Scientist: The target is a Streptomyces metallo-hydrolase with the MBL fold, possibly just one domain, and the binder is a nanobody.

Target sequence: MRIHHLNCGSLRKIPPLGTEPTADVAHRERAAVCHCLLIETDSDGLVLVDTGLGTADLRHPERSLGADWVAYARPALDPEESALRQVVRLGYAPRDVRHIVLTHLHRDHTGGLPDFPHARVHVHPDEYRSVTDSAAPHHRHSLDRFMSAHRAHHPC

Starting nanobody: QVQLQESGGGLEQPGGSLRLSCATSGVTFEISDIGWYRQAPGKQRELVATFIPGYPPMYADFVEGRFTISRDNAKNTVYLQMNGLRPEDTAVYYCHALIRPPGSRRANEYWGQGTQVTVSS

Predicted starting complex, target first:
Amino acid sequence: MRIHHLNCGSLRKIPPLGTEPTADVAHRERAAVCHCLLIETDSDGLVLVDTGLGTADLRHPERSLGADWVAYARPALDPEESALRQVVRLGYAPRDVRHIVLTHLHRDHTGGLPDFPHARVHVHPDEYRSVTDSAAPHHRHSLDRFMSAHRAHHPC
Amino acid sequence: QVQLQESGGGLEQPGGSLRLSCATSGVTFEISDIGWYRQAPGKQRELVATFIPGYPPMYADFVEGRFTISRDNAKNTVYLQMNGLRPEDTAVYYCHALIRPPGSRRANEYWGQGTQVTVSS
Repeated sequence: MRIHHLNCGSLRKIPPLGTEPTADVAHRERAAVCHCLLIETDSDGLVLVDTGLGTADLRHPERSLGADWVAYARPALDPEESALRQVVRLGYAPRDVRHIVLTHLHRDHTGGLPDFPHARVHVHPDEYRSVTDSAAPHHRHSLDRFMSAHRAHHPC
Repeated sequence: QVQLQESGGGLEQPGGSLRLSCATSGVTFEISDIGWYRQAPGKQRELVATFIPGYPPMYADFVEGRFTISRDNAKNTVYLQMNGLRPEDTAVYYCHALIRPPGSRRANEYWGQGTQVTVSS
């Protein structure tokens, strides 16, 4: 009862052409989930490992995630799949999430950061550096979310 | 003792409007979440709209901007304004709340009795 496994976003990815498609779109689709962990600590408070898609992503998917990514990943857009909603459904308050640990700075790992503005956000320095050295636009949104959350709780 | 009382259901034409009300009583604790679910005949109960204090309302995808949840704290009442009604909106609509008692780590779940909404074809 100390670890909850959450699906924080159901995806139906369509691989690009040239990845050995068979017959039609249904044969090219790959189901994926944004897997998160919610950990109850002994002292108090909760630790959320990754955040999946957030409430903003579910409400305004093309604006928040980008139209190209939405067309590729085809998220289910189910509000019950946000980490925020699942924390509340488990009977906790959003403020009970004291820490967020990010495994990657990707849009489908960082979407829930704005939903937990009081949480302390952690990422391994190597992952942060790898993303900040990248010119790829798909990381810009996730990096902005991380920097906003990190500055609020870690002024250095 | 927490009680949720729905009202405002009824029969309506396609494209019409209804306003559902959920009066809450006996709530002396913090509400963590309050909103509306529906259950059509032969289907499972599904979220329509929900409200977590401090956050924008959340809506199921099928709402498509037609419904609006709101709260009047002075009246301890939550509303669901339903516009552009369709035959597929026909269901029993339930008020639902999660309320955390003092000293508890977990909220308790509460349901109203339901109010019937019928949209004719």

Where does it sit?

Colleague: On a largely helical patch containing the target's L84, R85, V88, R89 and D96, beside a loop carrying G91, Y92 and A93. Numbering is sequential along each chain, and substitutions are always in the nanobody. All structures and binding effects here are inferred by computation, not observed.

Scientist: What does a round with M58E and S104R do?

Colleague: It brings a predicted gain and becomes the working design. In CDR2, M58 rests against target P79, whereas E58 only grazes it. CDR3 position 104 makes no lasting contact either way, and framework Y37 and L47 lose contacts, so the interface doesn't explain the gain.

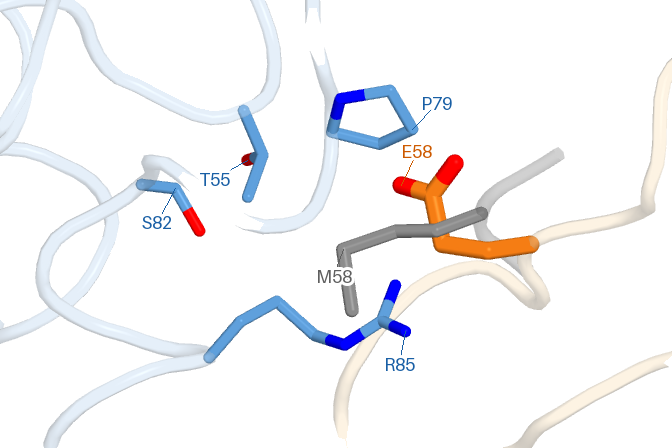
M58E near target T55, P79 and R85, with the old side chain gray, the new one orange and target residues blue. The close-ups each come from a single predicted structure, whose polar contacts are dashed; the text follows the consensus of the predictions, so the two can differ.

Scientist: And L98K with R105K, in CDR3?

Colleague: A large predicted loss. K98 trades leucine's packing on target V88 for a backbone hydrogen bond. K105 keeps arginine's links to target E40 and T41 but drops the salt bridge to D44. Placing a charge against nonpolar V88 may be costly.

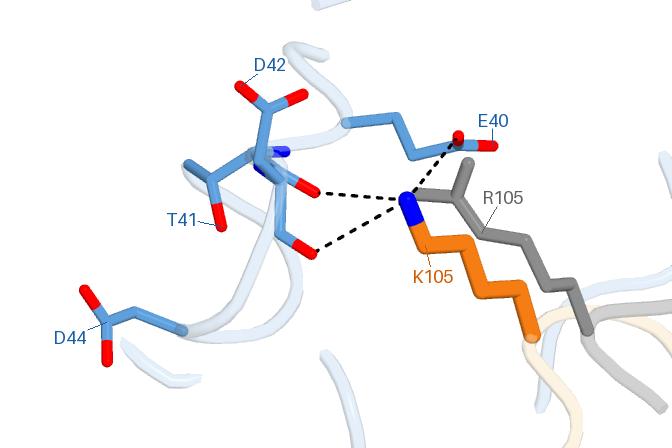
R105K beside target E40, T41 and D44.

Scientist: What about L98V and R106L?

Colleague: They are expected to hurt badly, leaving no reliable pose. Valine may fall short of target V88, while leucine cannot reproduce R106's salt bridge to target E40.

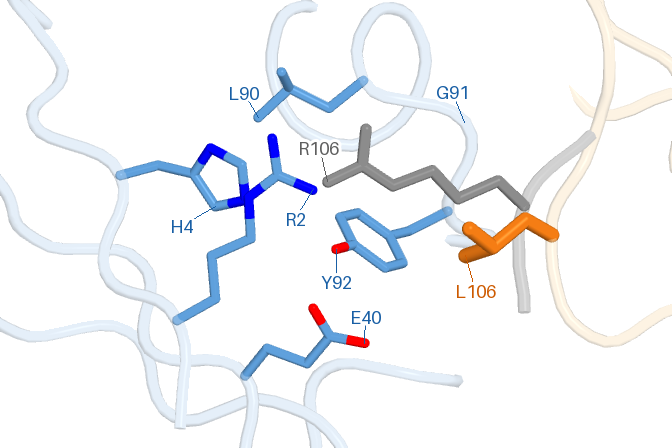
R106L among target R2, E40, G91 and Y92.

Scientist: R100Y with R105N?

Colleague: The predicted loss is large, and the placement uncertain. Neutral side chains cannot maintain the salt bridges from R100 to target D96 or from R105 to target E40 and D44, which is a likely cause.

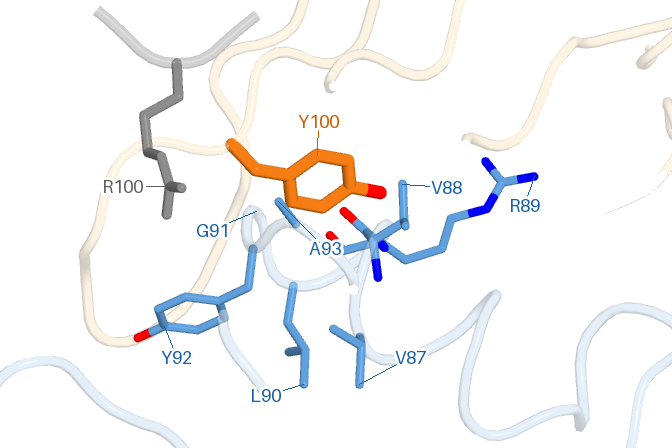
R100Y overlaid on the earlier design's pose, near target V88, Y92 and A93.

Scientist: Suppose E58M accompanies R105K.

Colleague: The prediction is essentially unchanged, so the working design stays. M58 packs against target P79 and R85, while K105 leaves the acidic residues and merely brushes target G91 and Y92. That points toward L98K in the earlier loss, unless M58 is compensating here.

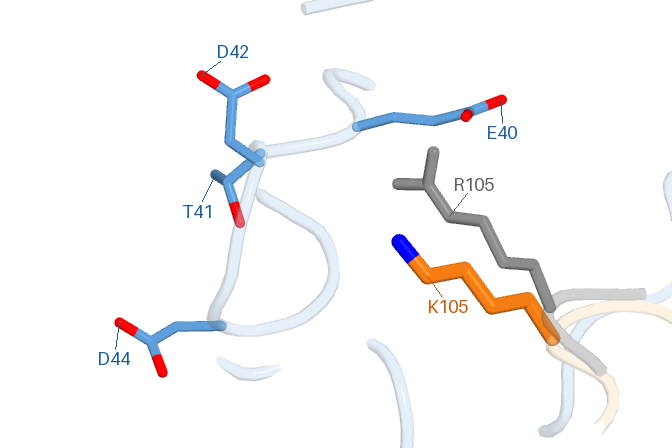
R105K with target E40, T41 and D44.

Scientist: How do S32A and P57Y fare?

Colleague: They are expected to hurt severely, with no dependable pose. In CDR1, S32 only skims target V88, Y92 and A93. The backbone of P57 hydrogen-bonds to target R59, and replacing that rigid proline might reshape CDR2.

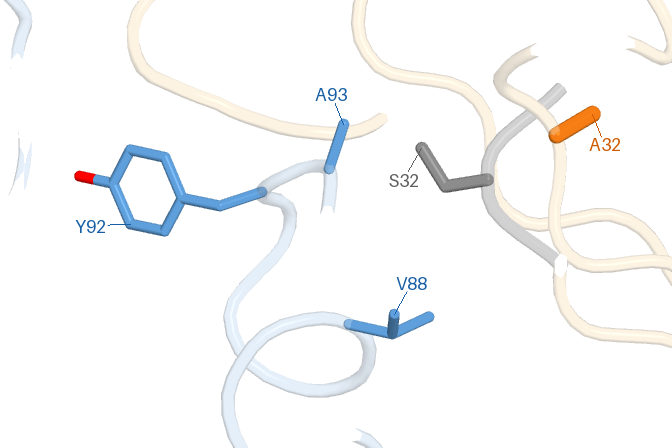
S32A overlaid on the earlier design's pose, by target V88, Y92 and A93.

Scientist: T50L and R100S?

Colleague: A steep predicted loss, with the binding position unresolved. T50 in CDR2 has only slight contact with target R85, and leucine might crowd it. Serine also cannot replace R100's salt bridge to target D96.

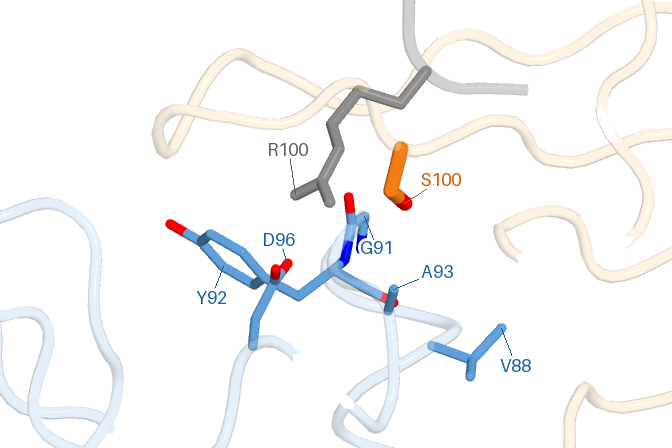
R100S overlaid on the earlier design's pose, near target Y92, A93 and D96.

Scientist: What happens with S32E and Y55H?

Colleague: The pair is expected to hurt greatly, and no convincing pose emerges. Y55 in CDR2 lies against target L84, P94 and D115, hydrogen-bonding to the D115 backbone. Histidine probably lacks that reach, and E32 would bring charge toward nonpolar target V88 and A93.

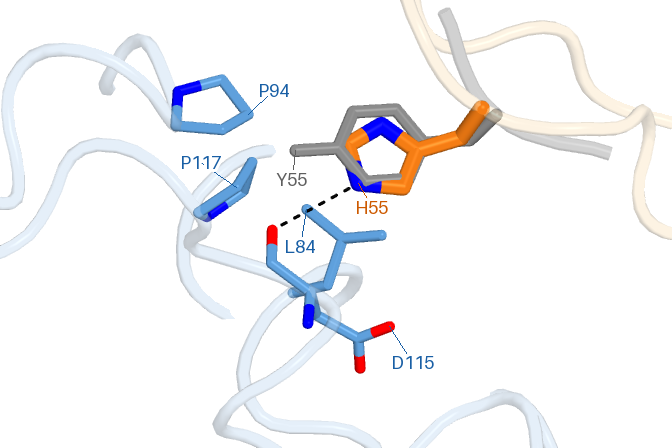
Y55H among target L84, P94 and D115.

Scientist: And S32E with R100F?

Colleague: A large predicted loss, without a trustworthy pose. Phenylalanine cannot pair with target D96 as R100 does. Tyrosine, serine and phenylalanine at 100 all accompany losses, suggesting the charge matters, though none comes alone.

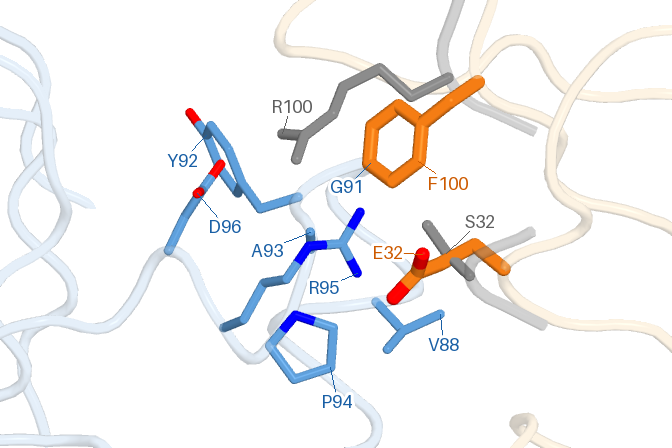
R100F and S32E near target V88, A93 and D96.

Scientist: Y55F with A107G?

Colleague: These are expected to hurt heavily, leaving the pose in doubt. Phenylalanine lacks the hydroxyl that presumably bonds to target D115. In CDR3, A107 packs on target G91 and shares a backbone hydrogen bond with it; glycine removes its methyl group and adds flexibility.

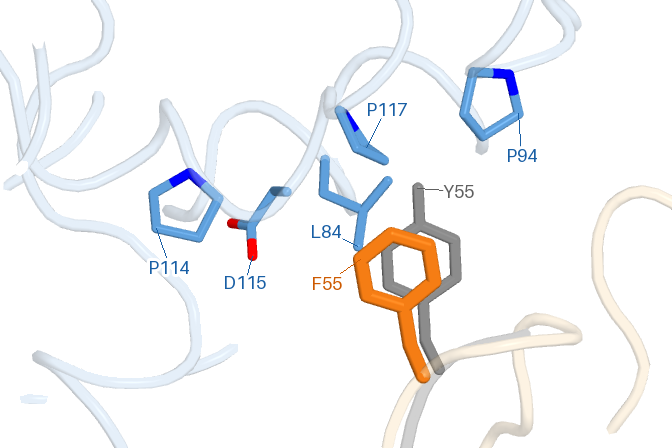
Y55F beside target L84, P94 and D115.

Scientist: How about P56W and R105F?

Colleague: The predicted loss is severe, with no secure placement. P56 hardly meets target R59, but bulky tryptophan could distort CDR2. Phenylalanine forfeits R105's salt bridges to target E40 and D44, although K105 loses those too in a round with no net change.

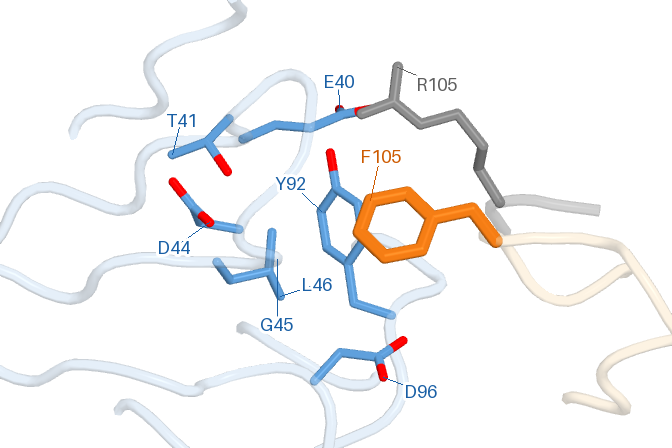
R105F near target E40, T41 and D44.

Scientist: E30Y and A107S?

Colleague: They are expected to hurt considerably. Yet CDR1 position 30 still just grazes target A93, and S107 keeps alanine's contacts with target G91. The nanobody's R106 stops packing on G91, which seems too little to explain it.

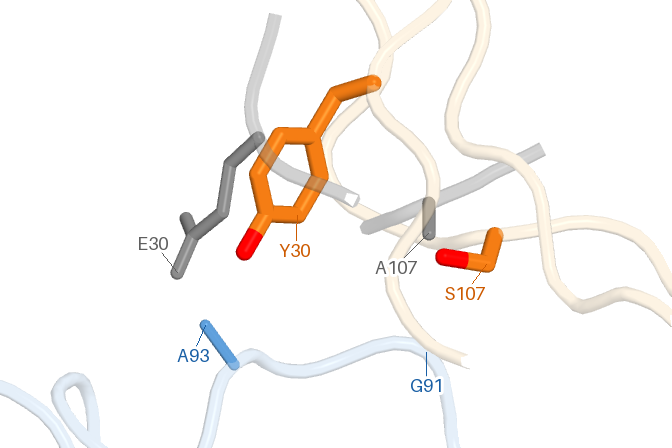
A107S and E30Y with target G91 and A93.

Scientist: L98P with R106G?

Colleague: A large predicted loss, and no credible pose. L98 covers target V88, while R106 reaches target E40, G91 and Y92. Both side chains go, and proline and glycine could also alter the shape of CDR3.

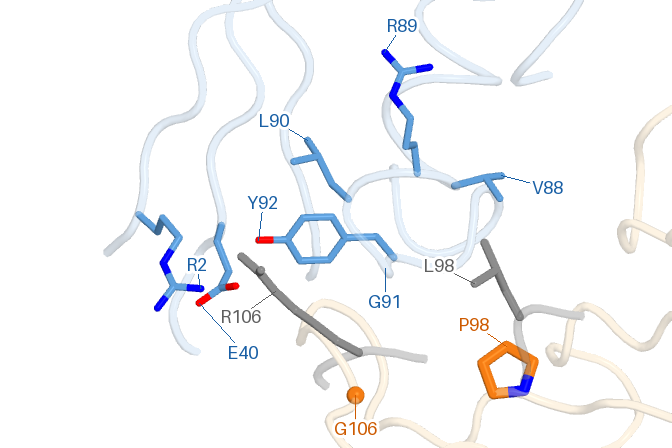
R106G and L98P near target E40, V88, G91 and Y92.

Scientist: What do D33E and P101L do?

Colleague: They are expected to help, and both enter the working design. In CDR1, D33 by now only packs on target V88. E33 keeps that and forms salt bridges with target R85 and R89, plausibly through its extra methylene. Position 101 has no persistent contact before or after, but could affect CDR3's shape.

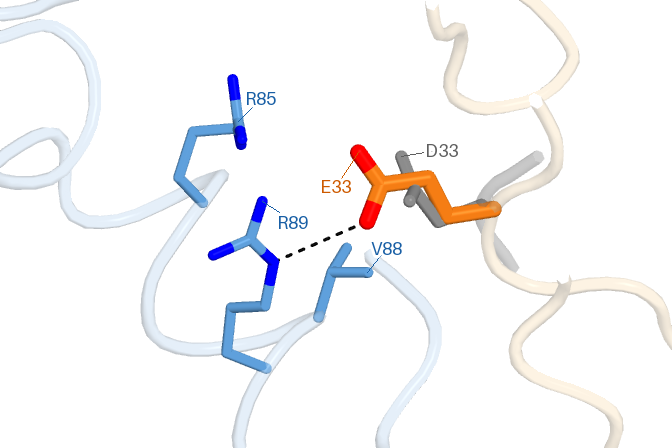
D33E with target R85, V88 and R89.

Scientist: S32L with E58M?

Colleague: This is a predicted gain, and both carry forward. Where serine made glancing contact, L32 packs on target G91, Y92 and A93, perhaps filling space that alanine is too small and glutamate too polar to suit. M58 adds target P79 to its R85 contact, while the nanobody's R105 loses its bridge to target E40.

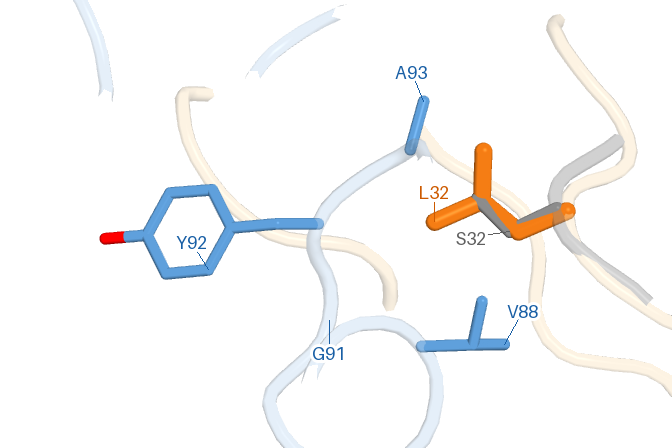
S32L against target G91, Y92 and A93.

Scientist: And M58E with A107G?

Colleague: No real change is predicted, so neither is kept. E58 exchanges packing on target P79 and R85 for a salt bridge to target R59. G107 retains the backbone bond to target G91 but not the packing. That tolerance makes Y55F the likelier source of the earlier loss, though the background differs.

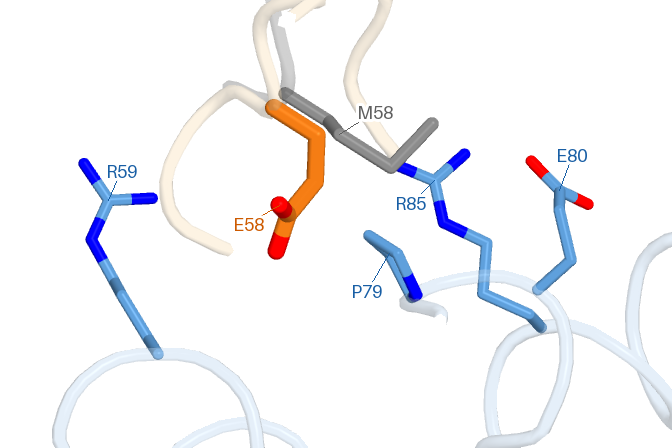
M58E near target R59, P79 and R85.

Scientist: Which design is best overall?

Colleague: The one carrying S32L, D33E, P101L and S104R, with methionine restored at 58. It shows a large predicted gain over the start, and its interface is modelled confidently.

Final nanobody: QVQLQESGGGLEQPGGSLRLSCATSGVTFEILEIGWYRQAPGKQRELVATFIPGYPPMYADFVEGRFTISRDNAKNTVYLQMNGLRPEDTAVYYCHALIRLPGRRRANEYWGQGTQVTVSS

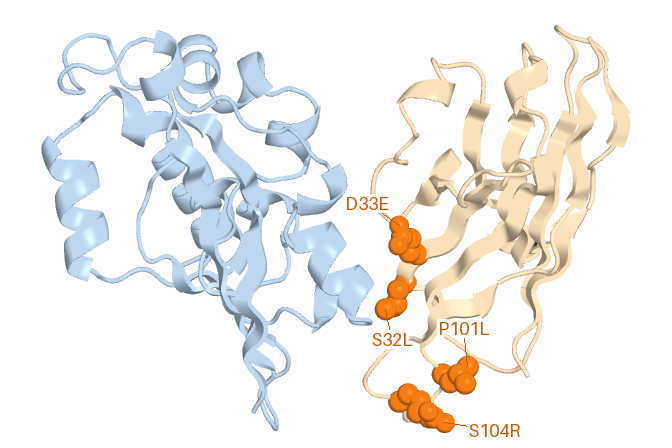
The final complex, target pale blue and nanobody pale orange, with side chains that differ from the start as orange spheres.

Scientist: So what does this target want?

Colleague: The predictions favor nonpolar packing bordered by complementary charges. That means leucine at nanobody position 32 against the target's G91 to A93 loop, I52 and L98 on target V88, and Y55 spanning target L84, P94 and D115. They favor E33 facing target R85 and R89, R100 for target D96, and R106 for target E40 and Y92. A small residue at 107 keeps a backbone bond to target G91, with alanine the safest choice, while 58 accepts methionine or glutamate.

They disfavor removing the charge at 100 or 106, replacing Y55 or L98, putting glutamate at 32, and exchanging the CDR2 prolines for aromatics. Because the substitutions come in pairs, each individual preference remains an inference.